# Side-chain swaps in a minibinder against a glycine N-acyltransferase-like protein

The starting design is a helical, 92-residue minibinder modelled against a glycine N-acyltransferase-like protein from Amniota.

Target sequence: MLVLSCSSKLLALEKILKNHFPESLKVYGAVMNINRGNPFQKEVVLDSWPDFKAIITRRQREAEADYLDHYTNAYAVFYKDVRAYQQLLEEQDVINWDQVFQIQGLQTELYDASRAVACSKQLDVKLASFKAVHFPPISSLPDSSFLYVNPALHLGKDLLLI

Starting binder: MSRRERRRRRRRRRIEILLDLPDNLELLSAFLYYKFPPGWDKLRILAKARTREERREIREEVEEDFEEVDEEVDELLEQFEEQYEEIEEAIR

Predicted starting complex, target first:
């Protein structure tokens, strides 16, 4: 795994993630805040840079305060290759498996891929599915981004509780 | 009860729900960073809460922060409420 902390690399990552909306939206929200004072105390974990195939945003270890608070103990994910995502999940010290937590993502393979890894660790997984967020247009974005999520074209929207 | 009072009451409830959804708060803050920077600064204070009890302690400040936001934010708050309800049902 690689922890990405350089502000210029994080800015480049923001621009890349915008090209992958809506699938990258949860990760984008984390990265944007990490690069602007990191008020949510998160960090970016990747398989490689700049040619990453999987990203996980996680809470910094010093910020983990309540192992039962699965809403706070959440990981947002985005991947270009689901196998790279699974390999990243399986790496030592990427996920804190000794807590109740969520995995959040907008991609269709997320549940099956995450459950396979959780099952190998003898953990139960619950799925919550919902429509993807209708993210309104943000006219003040530097890249003139126009964010629409079409409900008829939405990929799977999964929340995993482990 | 007036239309304004009904809207304000709905928003307060949805903000209370948002306090239990730090990742959705994070996404909302990314939206507000460019559109409403004072709102983003206030959200940084909320992000320092690490437990549900700490989040409850700053609830009143959150409600005040969102009184001036526009309809687009109300749409996001509604969607986040729906997500919260689905999650709670799934873990029941």

The binder's helix 2 lies across target Met32, Asn33, Phe40 and Lys42, with helix 3 beside target Pro39. Helix 4 follows the target from Lys126 to Pro136 and also reaches its Asp69 and Tyr71.

All structures and outcomes here are computed, and none is measured. Each trial swaps binder residues in the baseline, the best design so far.

## Trial 1: p.Ala30Tyr/p.Phe31Asp/p.Glu72Phe

Predicted binding is weaker. Binder position 30 trades target Met32 for Phe21 and Tyr28, and position 72 moves from target Pro136 to Phe135. Binder Asp31 hydrogen-bonds to the backbone of target Phe135 but gives up target Pro136 and Ile138. A charge may suit this nonpolar patch poorly, though no swap is isolated.

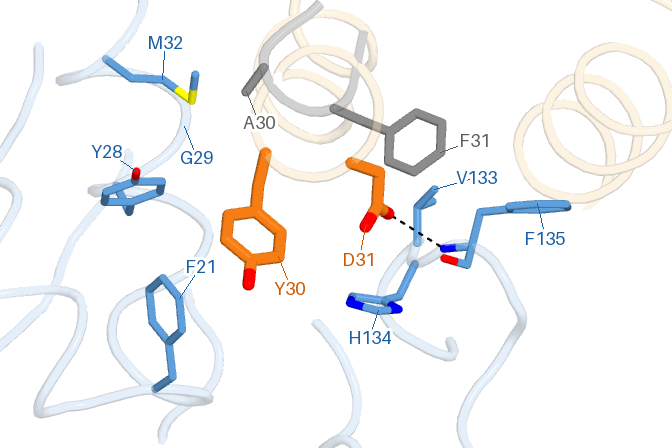
p.Ala30Tyr/p.Phe31Asp near target Tyr28, Met32 and Phe135, with old side chains gray, new ones orange and target residues blue. Here and below, any dashes link polar atoms that lie close in one sampled model; a bond that most other predictions lack is treated as absent in the text.

## Trial 2: p.Leu25Asn/p.Tyr34Phe/p.Glu88Ala

Predicted affinity falls sharply, and the binder cannot be placed reliably. In the baseline, its Leu25 rests on target Phe40, its Tyr34 against target Met32 and Ser140 to Pro142, and its Glu88 hydrogen-bonds to target Tyr71. Disturbing any of these could be responsible.

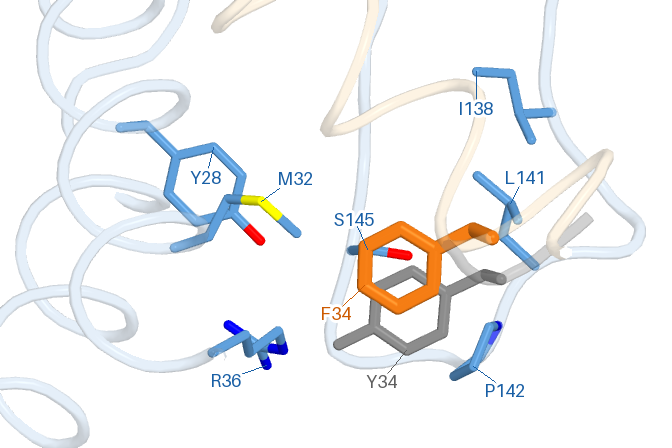
p.Tyr34Phe beside target Met32, Leu141 and Pro142.

## Trial 3: p.Glu88Val

This swap is expected to reduce affinity greatly, leaving no dependable pose. Valine cannot reproduce the hydrogen bond from binder Glu88 to target Tyr71, suggesting that the bond matters, although valine's lower helix propensity may also contribute.

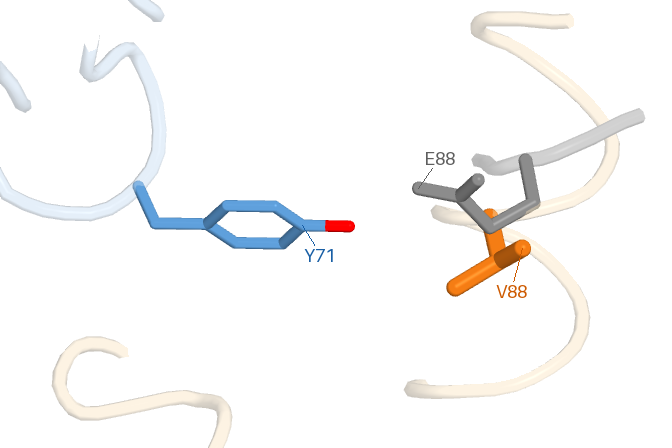
p.Glu88Val next to target Tyr71.

## Trial 4: p.Leu27Trp/p.Ser29Asp/p.Glu88Gln

Computed binding goes down steeply, and the pose is again uncertain. The swaps add bulk where binder Leu27 met target Phe135, put a charge beside target Phe40 and Asn33, and neutralize the partner of target Tyr71. Their effects cannot be separated.

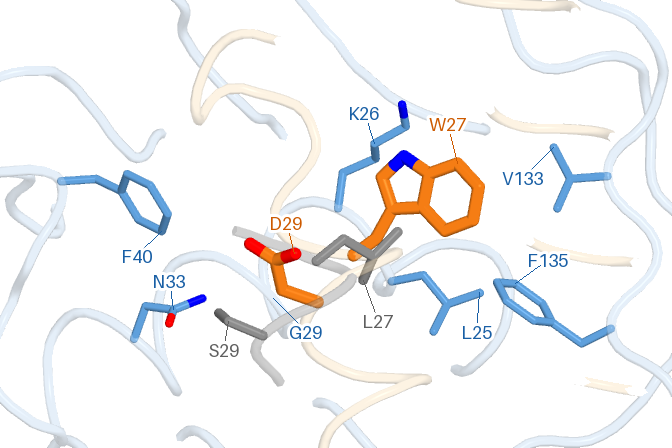
p.Leu27Trp/p.Ser29Asp near target Asn33, Phe40 and Phe135.

## Trial 5: p.Ala90Gly

The variant underperforms badly in silico, with no credible placement. Binder Ala90 sits against target Ala128. Glycine removes that methyl group and may loosen the end of helix 4, next to where binder Ile91 makes a backbone hydrogen bond with target Lys126.

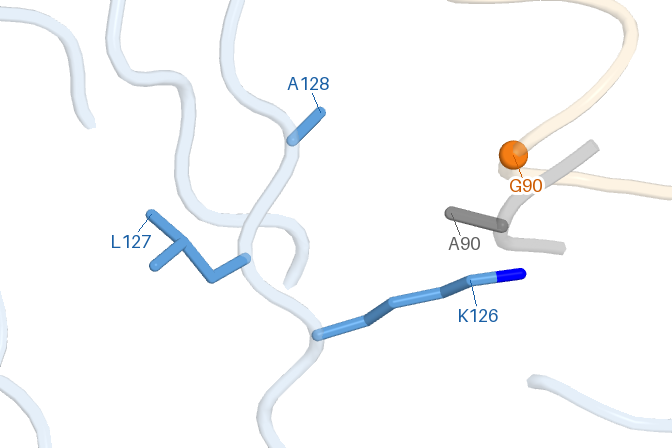
p.Ala90Gly opposite target Lys126, Leu127 and Ala128.

## Trial 6: p.Leu27Met/p.Tyr34Arg/p.Leu76Ser

Predicted affinity falls. Binder Met27 leaves target Phe135 for target Leu25, Lys26 and Val133. Binder Arg34 finds no lasting partner, and binder Ser76 only grazes the target where leucine covered Phe135 and Pro136. Lost nonpolar packing is a plausible cause.

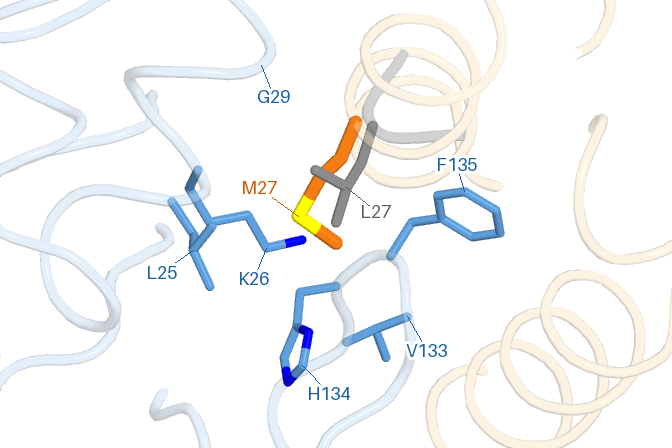
p.Leu27Met among target Leu25, Lys26, Val133 and Phe135.

## Trial 7: p.Leu25Tyr/p.Glu26Arg

Predicted binding is far weaker, without a trustworthy pose. Binder Glu26 had formed a salt bridge with target Lys42, which arginine would probably repel. The larger ring at binder position 25, beside target Phe40, may share the blame.

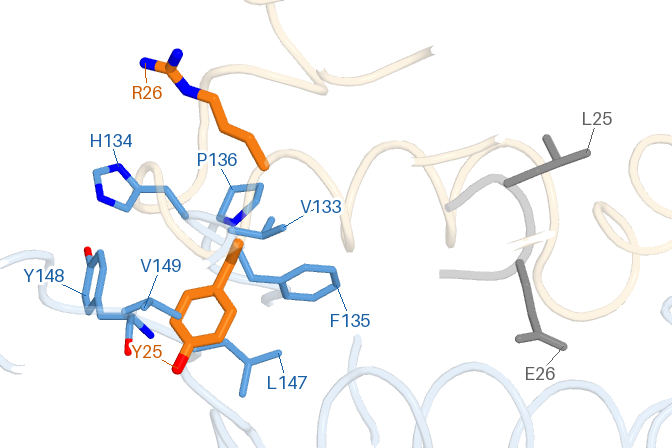
p.Leu25Tyr/p.Glu26Arg laid onto the earlier design's pose, with target Val133, Phe135 and Leu147 drawn.

## Trial 8: p.Ser29Leu/p.Ala30Val/p.Tyr33Phe

This combination is expected to enhance affinity and becomes the baseline. Binder Leu29 gives up serine's hydrogen bond to target Asn33 but stays on target Phe40. Binder Val30 extends beyond target Met32 to Tyr28, Gly29 and Phe135, while binder Phe33 retains target Met32 and Arg36. A more hydrophobic helix face seems to fit, though no single swap earns the credit.

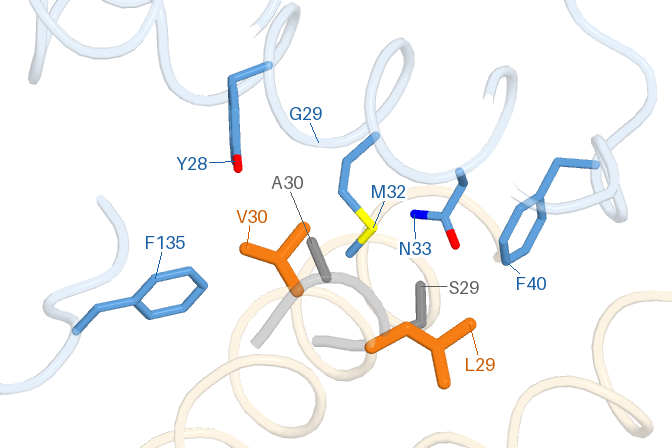
p.Ser29Leu/p.Ala30Val against target Tyr28, Met32, Phe40 and Phe135.

## Trial 9: p.Asp20Lys/p.Arg44Lys

Predicted affinity rises substantially, and both swaps carry forward. Binder Lys20 lies against target Tyr71, which aspartate only brushed; a long, flexible, positive side chain can suit an aromatic ring. Binder position 44 stays marginal to target Pro39. The pose also shifts, with binder Asp23 changing its salt bridge from target Lys42 to Lys26, so the gain may have several sources.

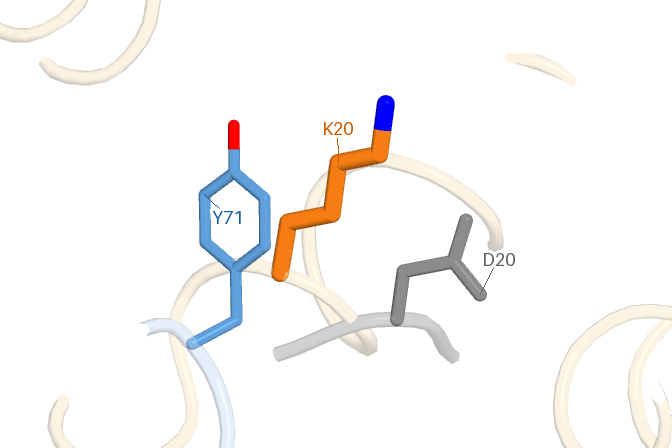
p.Asp20Lys alongside target Tyr71.

## Trial 10: p.Arg50Gln

Computed binding goes down. Binder Arg50 reaches from a loop to target Ala63, whereas the shorter, neutral glutamine holds no steady contact. The binder's Lys20 and Asp23 also lose target Tyr71 and Lys26, respectively, so the cost may not be purely local.

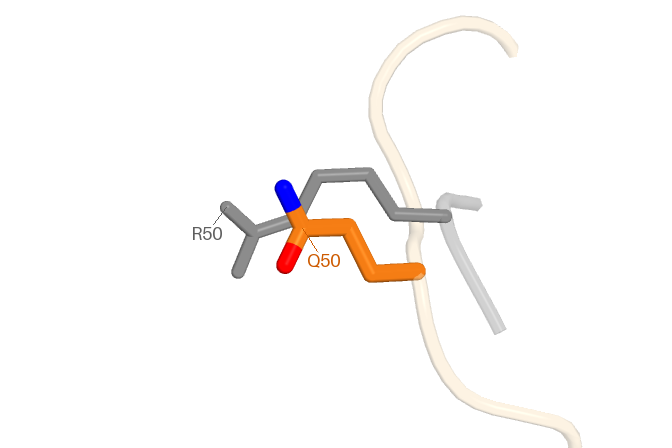
p.Arg50Gln with the old binder laid onto the new pose and no target residue close enough to draw.

## Trial 11: p.Leu25Tyr/p.Glu26Gln/p.Leu76Phe

The variant underperforms in silico. Binder Tyr25 and Phe76 reach only what the leucines did: target Phe40 for the former, and target Phe135 and Pro136 for the latter. Binder Gln26 preserves glutamate's packing but loses the salt bridge to target Lys42, a possible cause.

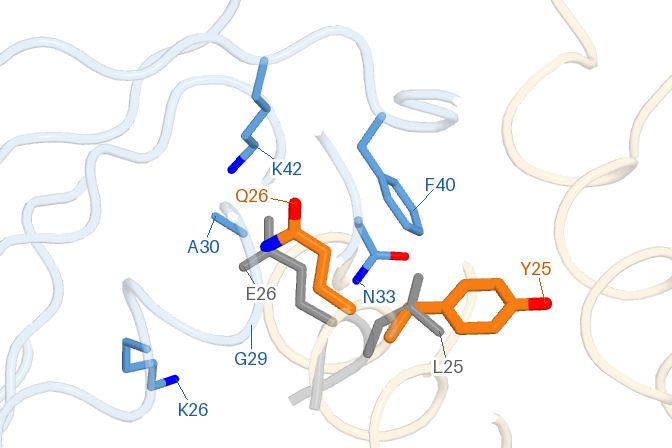
p.Leu25Tyr/p.Glu26Gln near target Asn33, Phe40 and Lys42.

## Trial 12: p.Glu26Ile/p.Phe33Tyr

Predicted binding is probably weaker. Binder Ile26 fills the same site but lacks the salt bridge to target Lys42 and the backbone hydrogen bond to target Asn33. Binder Tyr33 adds a hydrogen bond to target Arg36 and packing against target Met32, apparently too little to compensate.

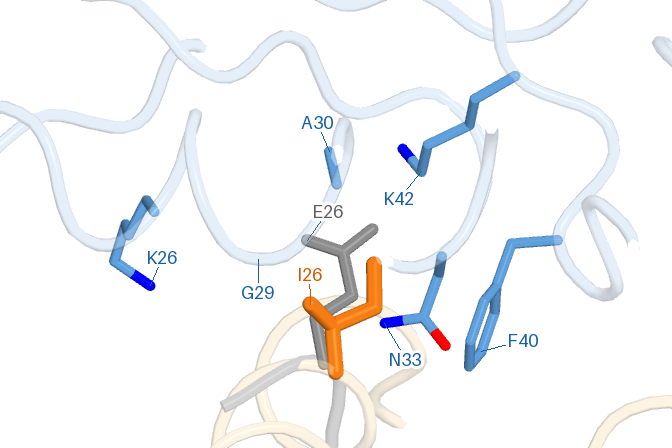
p.Glu26Ile among target Gly29, Ala30, Phe40 and Lys42.

## Trial 13: p.Phe33Gln

Predicted affinity falls markedly. Binder Phe33 lies against target Arg36, but glutamine hardly reaches that residue or target Met32, and the pose moves. An aromatic face probably complements arginine in a way that a flexible amide cannot.

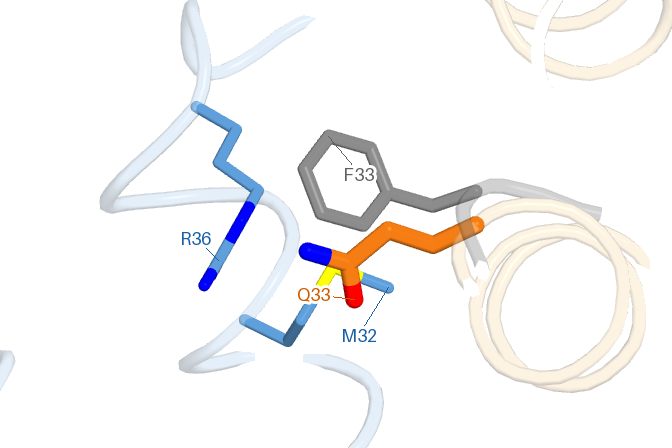
p.Phe33Gln facing target Met32 and Arg36.

## Trial 14: p.Leu29Met/p.Gln79His/p.Gln83Gly

These swaps are expected to reduce affinity considerably. Binder Met29 remains on target Phe40 as the pose shifts. Binder His79 trades glutamine's hydrogen bond to the backbone of target His134 for bonds at target Lys131 and Val133. Binder Gly83 loses the bond to target Lys131 and most packing on target Phe130, and it may destabilize helix 4.

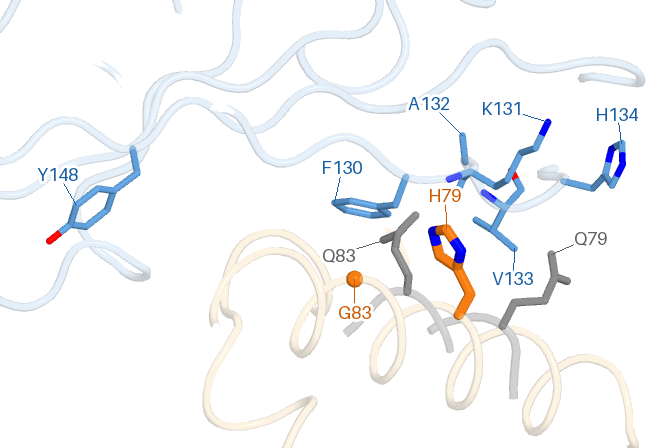
p.Gln79His/p.Gln83Gly along target Phe130 to His134.

## Trial 15: p.Asp23Glu/p.Ile91Val

Computed binding goes down. In a shifted pose, binder Glu23 pairs with target Lys42 instead of Lys26 and touches target Ala74 and Gln104. Binder Val91 keeps the backbone bond to target Lys126. These contacts do not explain the decline, though binder Lys20 separates from target Tyr71.

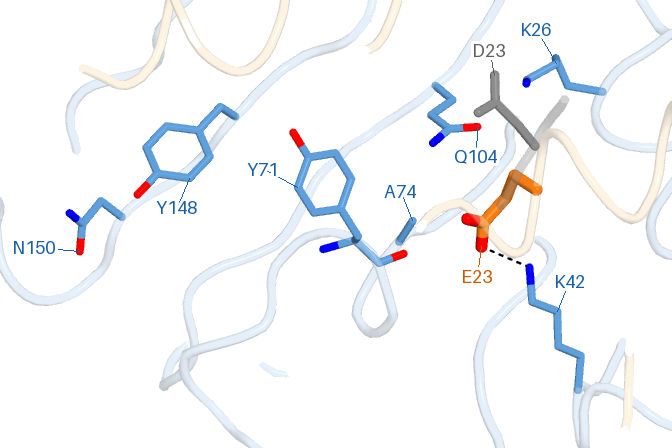
p.Asp23Glu near target Lys26, Lys42, Ala74 and Gln104.

## Trial 16: p.Lys20Tyr

Predicted binding is much weaker. Binder Tyr20 contacts target Tyr71 just as lysine does, so contact alone cannot account for the difference. Lysine's charge or flexibility may matter, and farther away binder Arg52 loses its salt bridge with target Asp66.

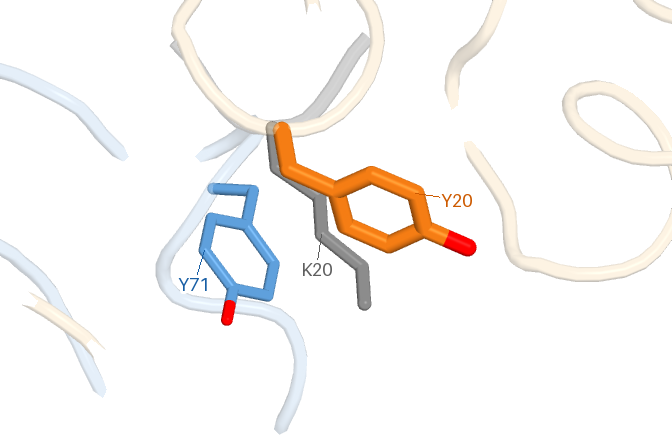
p.Lys20Tyr beside target Tyr71.

## Trial 17: p.Asp23Leu

The variant outperforms the baseline in silico and replaces it. Binder Leu23 surrenders the salt bridge with target Lys26, keeps target Gln104 and gains target Ala74 and Ala76. Covering these small nonpolar strand residues appears to be worth more than the ion pair.

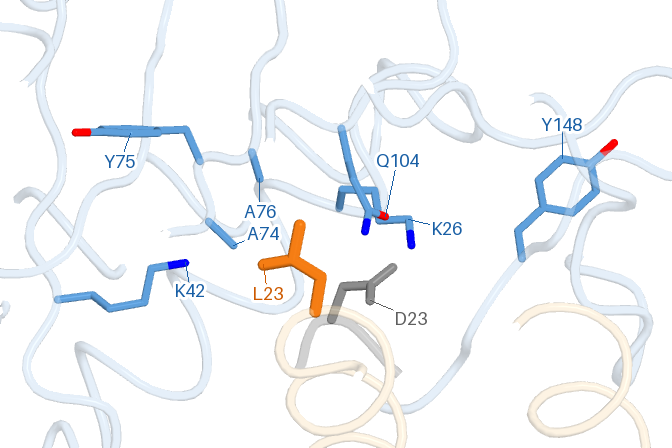
p.Asp23Leu near target Ala74, Ala76 and Gln104.

## The resulting design

The best design overall carries p.Asp20Lys/p.Asp23Leu/p.Ser29Leu/p.Ala30Val/p.Tyr33Phe/p.Arg44Lys. Its predicted binding is far stronger than that of the starting design, and its interface is confidently modelled.

Final binder: MSRRERRRRRRRRRIEILLKLPLNLELLLVFLFYKFPPGWDKLKILAKARTREERREIREEVEEDFEEVDEEVDELLEQFEEQYEEIEEAIR

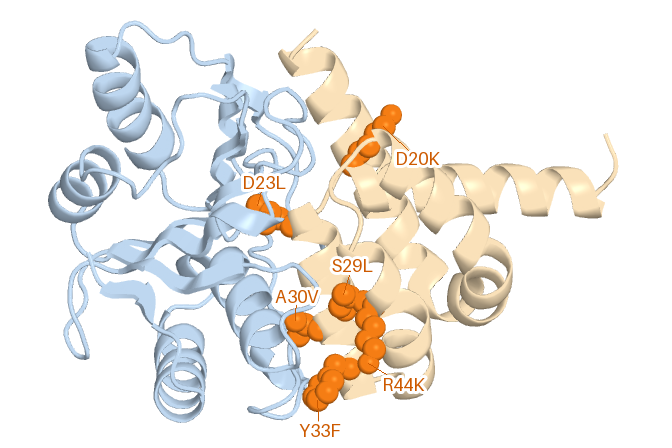
The whole final complex, with the target pale blue, the binder pale orange and side chains that differ from the start as orange spheres.

## What this target wants from a binder

The predictions favor a largely hydrophobic face on binder helix 2: Leu23 over target Ala74 and Ala76, Leu25 and Leu29 on target Phe40, Val30 and Tyr34 at target Met32, and an aromatic residue at 33 against target Arg36. On helix 4, binder Leu76 covers target Phe135 and binder Ala90 meets target Ala128.

They also favor particular polar side chains. Binder Lys20 and Glu88 both engage target Tyr71, binder Glu26 pairs with target Lys42, and binder Arg50 reaches target Ala63. Binder Gln79 and Gln83 hydrogen-bond to the target backbone, and binder Arg52 and Arg55 pair with target Asp66 and Asp69. Of all these preferences, only those at binder positions 20, 23, 33, 50, 88 and 90 rest on isolated swaps.

The predictions argue against replacing binder Glu26 or Glu88, introducing glycine into helix 4, placing tyrosine at binder position 20, or putting polar side chains in place of the binder's nonpolar contacts.